Fitting an antibody to a DUF982 protein

The antibody in this post covers a patch of loops, strand and helix on a DUF982 domain-containing protein from Rhizobiaceae. The surface mixes aromatic rings, leucines and prolines with polar and charged side chains. Everything said here about structure and binding comes from computer prediction, with no laboratory measurement behind it.

The target: MLAEVYFSVPMIVSFPNGLTRTFESLHDTLDFLENEWPLRHGERYQRACRKCRAALCKQTPVAVAREAFIAACLEAGLPVEAMPPAWHRSGTSSPPRMSA

The starting antibody Fv: VH: QITLKESGPTLVKPTQTLTLTCTVSGFSLTSSAVNWIRQPPGKALEWLGVIAIEGYAWYNAAFMSRLTITKDNSKNQVVLTMNNMDPVDTATYYCARDNGRSSLVLFAYWGQGTLVTVSS VL: DIQMTQSPSSLSASVGDRVTITCKASQDIDKYLAWYQQKPGKAPKLLIYDATNRLTGVPDRFSGSGYGTDFTFTISSLQPEDIATYFCQQLNKLPVTFGQGTKLEIK

Antibody residues are always marked heavy or light, and unmarked residues belong to the target. Numbering runs sequentially along each chain. Each mutant is made from the best design so far, called the parent, and compared with it.

Predicted affinity after heavy Y56F, S103F and L104V stands far below that of the parent. In CDR-H2, heavy Y56 rests against target F15, L19, R21 and F32; without its hydroxyl, the ring leaves L19 and R21 and meets E36. In CDR-H3, heavy F103 gives up L39 and only grazes H41, while heavy V104 loses W37 and a backbone hydrogen bond with P38. The salt bridge from heavy E54 to R21 also goes. Both loops are disturbed, and no single substitution can take the blame.

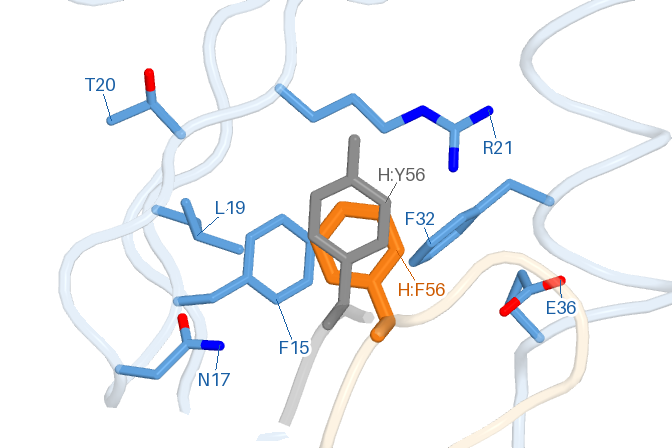
Heavy Y56F beside target F15, L19, R21 and F32, with the old side chain in gray, the new one in orange and target residues in blue. Each close-up shows one of several predicted models, with close polar atoms joined by dashes; a bond that most other predictions lack is treated as absent in the text.

Heavy G55R with light Y32F and V96L is worth a look, because it impairs modelled binding. Heavy position 55 trades a backbone hydrogen bond with N17 for one with E36, light F32 stays against H41, and light L96 settles onto L39. Heavy D98 gains a salt bridge to R40, but heavy E54 loses its own to R21. The new contacts apparently fail to pay for the old ones.

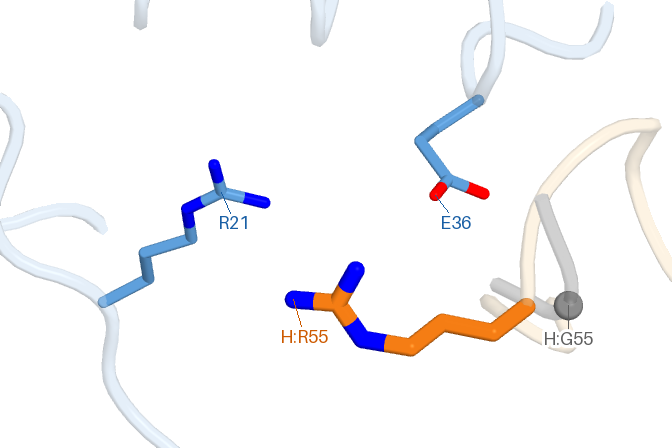
Heavy G55R near target R21 and E36, with the old binder laid onto the new pose.

In terms of predicted binding, heavy A33S is neither a gain nor a loss. Neither side chain makes lasting contact with the target from this CDR-H1 position, so the added hydroxyl seems to have nothing to do there.

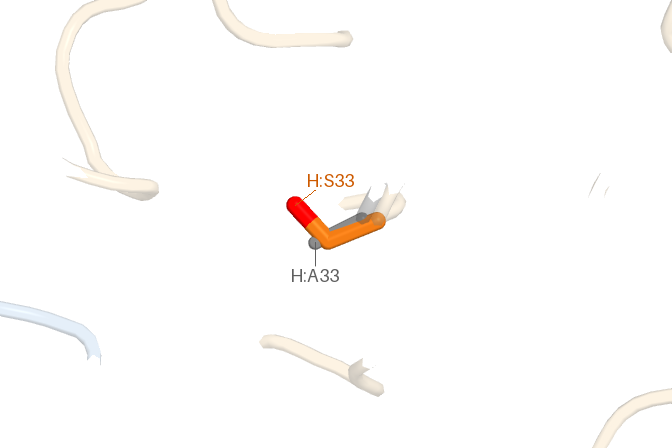
Heavy A33S, with no target residue close enough to draw.

If the antibody takes on heavy A57T, its engagement with the target will likely be preserved. Alanine simply leans on N17, whereas threonine also hydrogen bonds to its side chain and backbone. Polar groups must give up water to bond with each other, which may explain the even result. The parent stays.

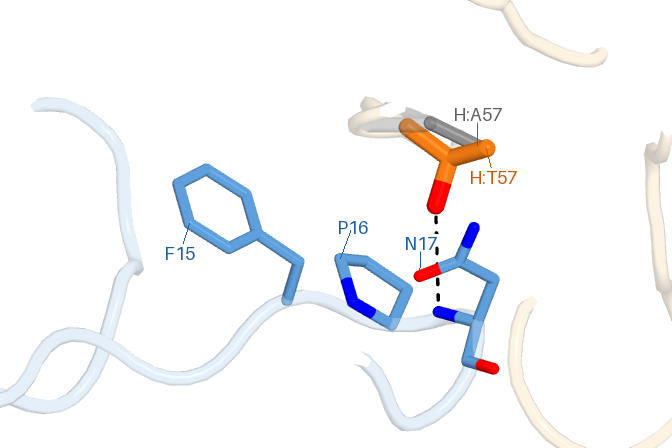
Heavy A57T beside target F15, P16 and N17.

Computed affinity after heavy Y59I, S103V and V105I stands level with that of the parent. Heavy I59 keeps P16 but lets go of N17, heavy V103 only brushes the target, and heavy I105 lies against L39 as valine does. A new backbone hydrogen bond between heavy I69 and N17 may help offset the losses.

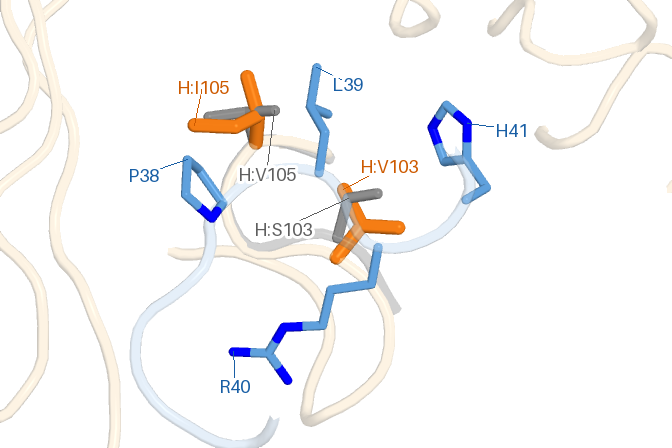
Heavy S103V and V105I beside target P38, L39, R40 and H41.

Heavy G55F is worth a look, because it doesn't move predicted binding despite adding a whole ring. The backbone hydrogen bond with N17 survives, although heavy W58 slips away from target F32. The new ring finds no partner, suggesting there is room here but little for it to grip.

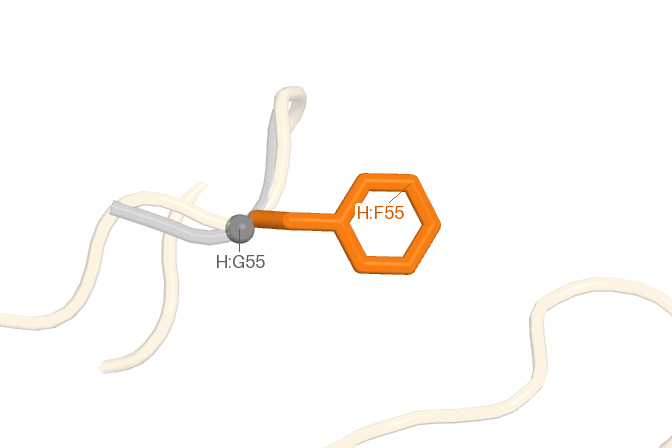
Heavy G55F, with no target residue within drawing range.

In terms of modelled binding, heavy L104R is a large step backward. The leucine nestles against W37 and P38, its backbone bonded to that of P38. The mutant cannot be placed reliably on the target, so its contacts are unknown. A plausible reading is that a long, charged side chain suits this nonpolar spot poorly, especially with positive R40 nearby.

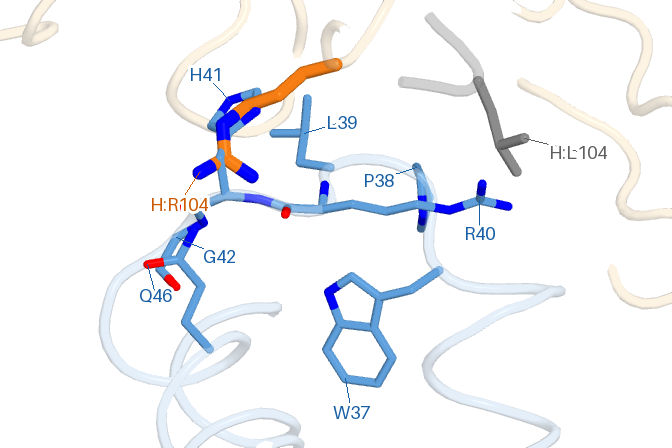
Heavy L104R laid onto the parent's pose, near target W37, P38, L39 and R40.

With heavy E54D, engagement with the target is expected to hold. The shorter acid still forms the salt bridge to R21 and the backbone hydrogen bond with E36, and still sits near the like charge of E36. Either length appears to serve, and the parent keeps its glutamate.

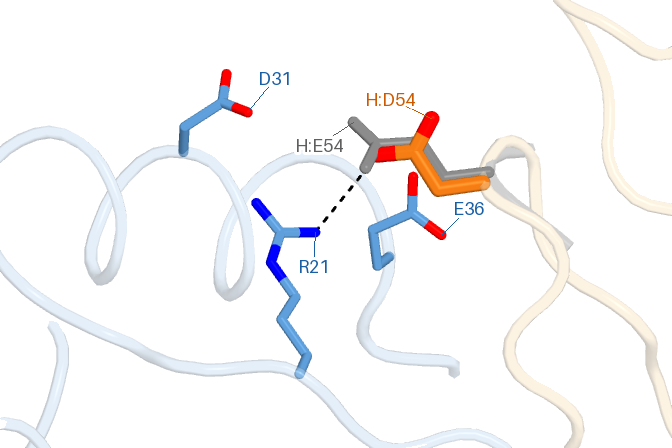
Heavy E54D among target R21, D31 and E36.

Predicted affinity after heavy G55Q, heavy Y56F and light L94I stands below that of the parent. Heavy Q55 loses the bond to N17, and heavy F56 keeps F15 and F32 but drops L19 and R21. Light I94 covers P38 and L39 as before. Both mutants carrying heavy Y56F fare worse, which casts suspicion on removing the hydroxyl, though neither tests it alone.

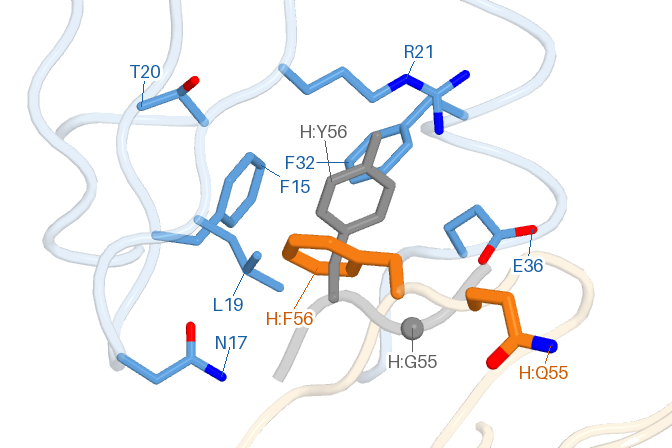
Heavy Y56F and G55Q near target F15, N17, L19, R21 and F32.

Heavy I53E with light Y32F and L94I deserves a look, because it weakens computed binding. The light chain substitutions preserve their contacts with H41, P38 and L39. Heavy E53, however, loses the backbone hydrogen bond with E36 and puts a negative charge beside that glutamate. Repulsion is a reasonable suspect, although the substitution is not isolated.

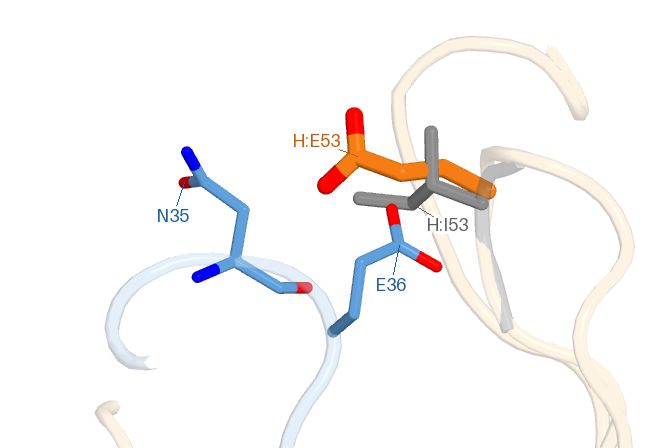
Heavy I53E beside target N35 and E36.

In terms of predicted binding, heavy I53L and A57T with light L91D are an improvement over the parent. Heavy L53 and light D91 keep their backbone hydrogen bonds with E36 and H41 respectively, and heavy T57 adds its bonds to N17. Heavy Y56 and W58 now both reach E36, while some packing on P16, N17 and W37 is lost. Since heavy A57T alone is neutral, the gain presumably needs another of the substitutions or the combination. This mutant becomes the parent.

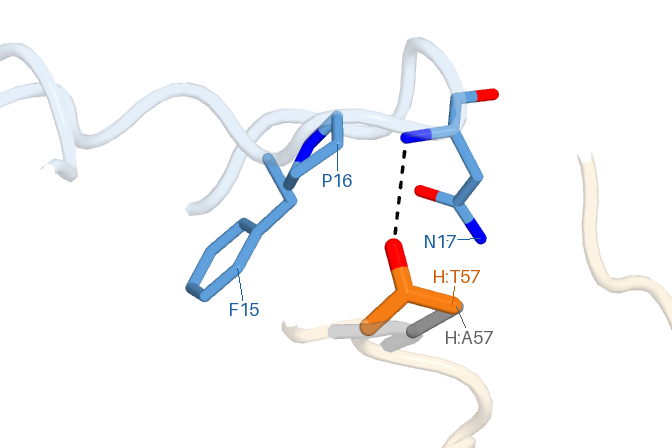
Heavy A57T next to target F15, P16 and N17.

If the antibody takes on heavy W58H, its engagement is predicted to be severely impaired. The tryptophan spans target F15, F32, E36, W37, P38 and L78, and with histidine no dependable pose emerges. The smaller, more polar ring probably cannot cover such a broad, mostly hydrophobic surface.

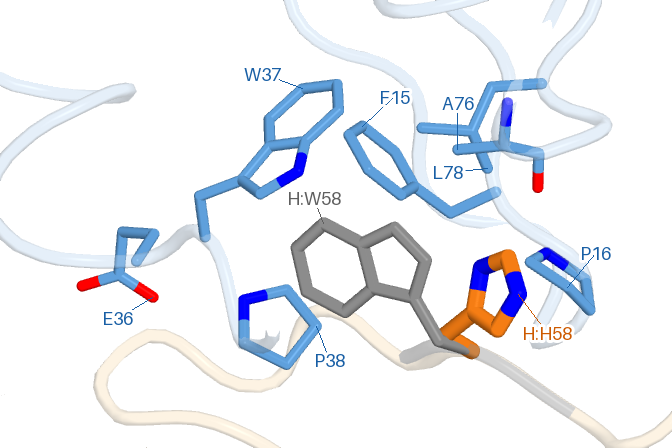
Heavy W58H laid onto the parent's pose, near target F15, W37, P38 and L78.

Modelled affinity after heavy Y56L, T57H and S102I falls far below that of the parent. The substitutions remove the ring lying against target F15 and F32, the threonine bonded to N17, and a serine with a backbone hydrogen bond to R40. The mutant's placement is too uncertain to show new contacts, and the individual effects cannot be separated.

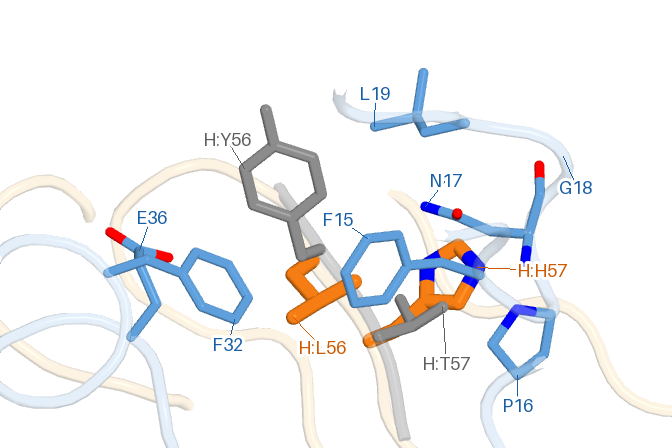
Heavy Y56L and T57H laid onto the parent's pose, near target F15, N17, L19 and F32.

Heavy L104F is worth a look, because it improves predicted binding. In the current parent, the leucine touches P38 and R40. Phenylalanine keeps the backbone bond with P38 and spreads across E36, W37 and P38, suggesting that a broad nonpolar face fits better here. The substitution is carried forward.

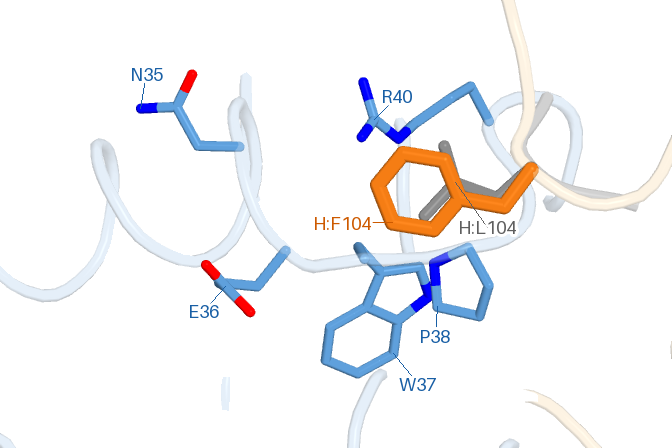
Heavy L104F beside target E36, W37, P38 and R40.

In terms of computed binding, heavy F104P is neither a gain nor a loss. Proline has no backbone NH to donate, and the hydrogen bond with P38 disappears as the side chain settles against P38 and R40. The contacts don't explain why this costs so little, but evidently neither that bond nor an aromatic ring is essential. The parent keeps phenylalanine.

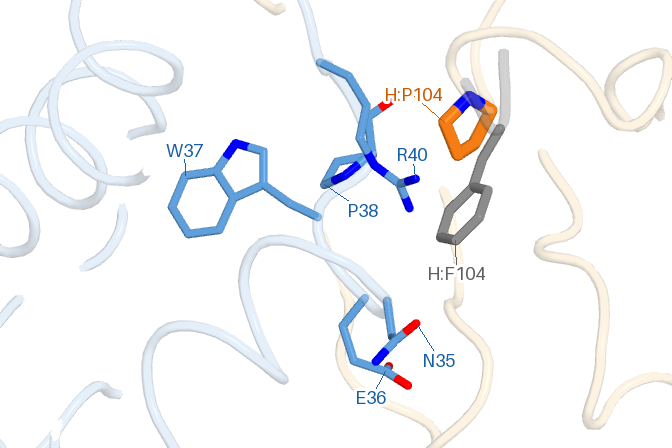
Heavy F104P beside target E36, W37, P38 and R40.

If the antibody takes on light Y32G, its engagement is expected to be enhanced. The CDR-L1 tyrosine presses against H41, which glycine hardly reaches. In its place, light K31 packs against H41 and light D50 hydrogen bonds to it, while light D91 loses its bond. Removing the ring may let the histidine find better partners. This mutant becomes the parent.

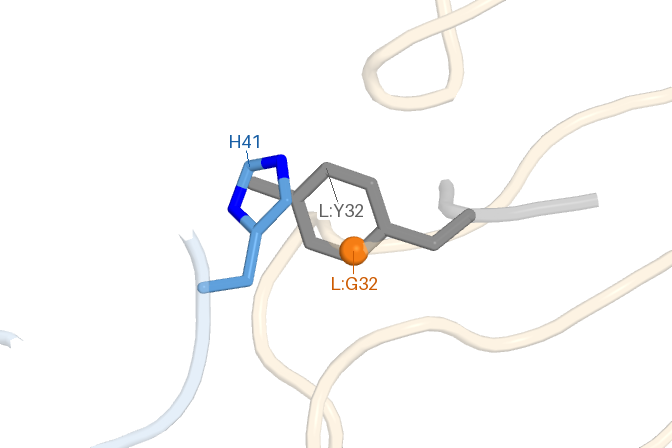
Light Y32G beside target H41.

Predicted affinity after light K93L stands level with that of the parent. Both side chains lie against E75, so the lysine's charge seems to add little despite its acidic neighbor. The substitution is not kept.

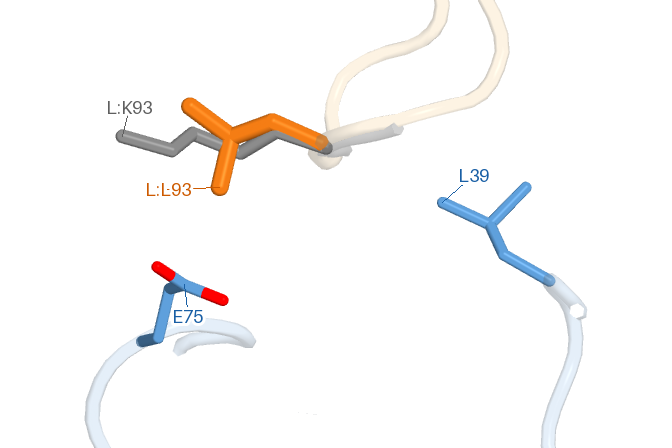
Light K93L near target L39 and E75.

The best design overall carries heavy I53L, A57T and L104F with light Y32G and L91D. It is predicted to bind far better than the starting antibody, and its interface is modelled with confidence.

Its sequence: VH: QITLKESGPTLVKPTQTLTLTCTVSGFSLTSSAVNWIRQPPGKALEWLGVIALEGYTWYNAAFMSRLTITKDNSKNQVVLTMNNMDPVDTATYYCARDNGRSSFVLFAYWGQGTLVTVSS VL: DIQMTQSPSSLSASVGDRVTITCKASQDIDKGLAWYQQKPGKAPKLLIYDATNRLTGVPDRFSGSGYGTDFTFTISSLQPEDIATYFCQQDNKLPVTFGQGTKLEIK

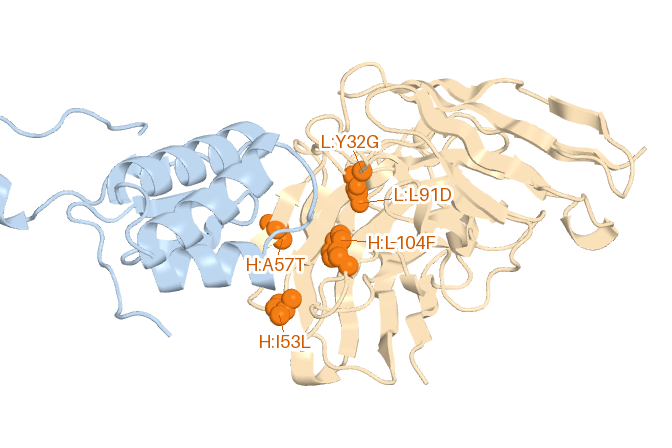
The whole final complex, with the target in pale blue, the antibody in pale orange and side chains that differ from the start as orange spheres.

The predictions favor an interface built around CDR-H2. Heavy W58 supplies a large aromatic surface for target F15, F32, W37, P38 and L78, and heavy Y56 extends the coverage to L19 and R21. Every mutant replacing that tyrosine does worse, though always alongside other substitutions. Around these rings, either acid at heavy 54 pairs with R21, heavy L53 keeps a backbone bond with E36, and heavy T57 bonds to N17, without a benefit on its own.

At heavy 104, the predictions favor a nonpolar side chain, with phenylalanine and proline about equal. Its exact partners vary, and in the final model heavy F104 rests on R40 alone. On the light chain, they favor glycine over tyrosine at 32, leaving light K31, D50 and D91 to meet H41. The changes to avoid are histidine at heavy 58, arginine at heavy 104 and, more tentatively, an acid at heavy 53 beside target E36.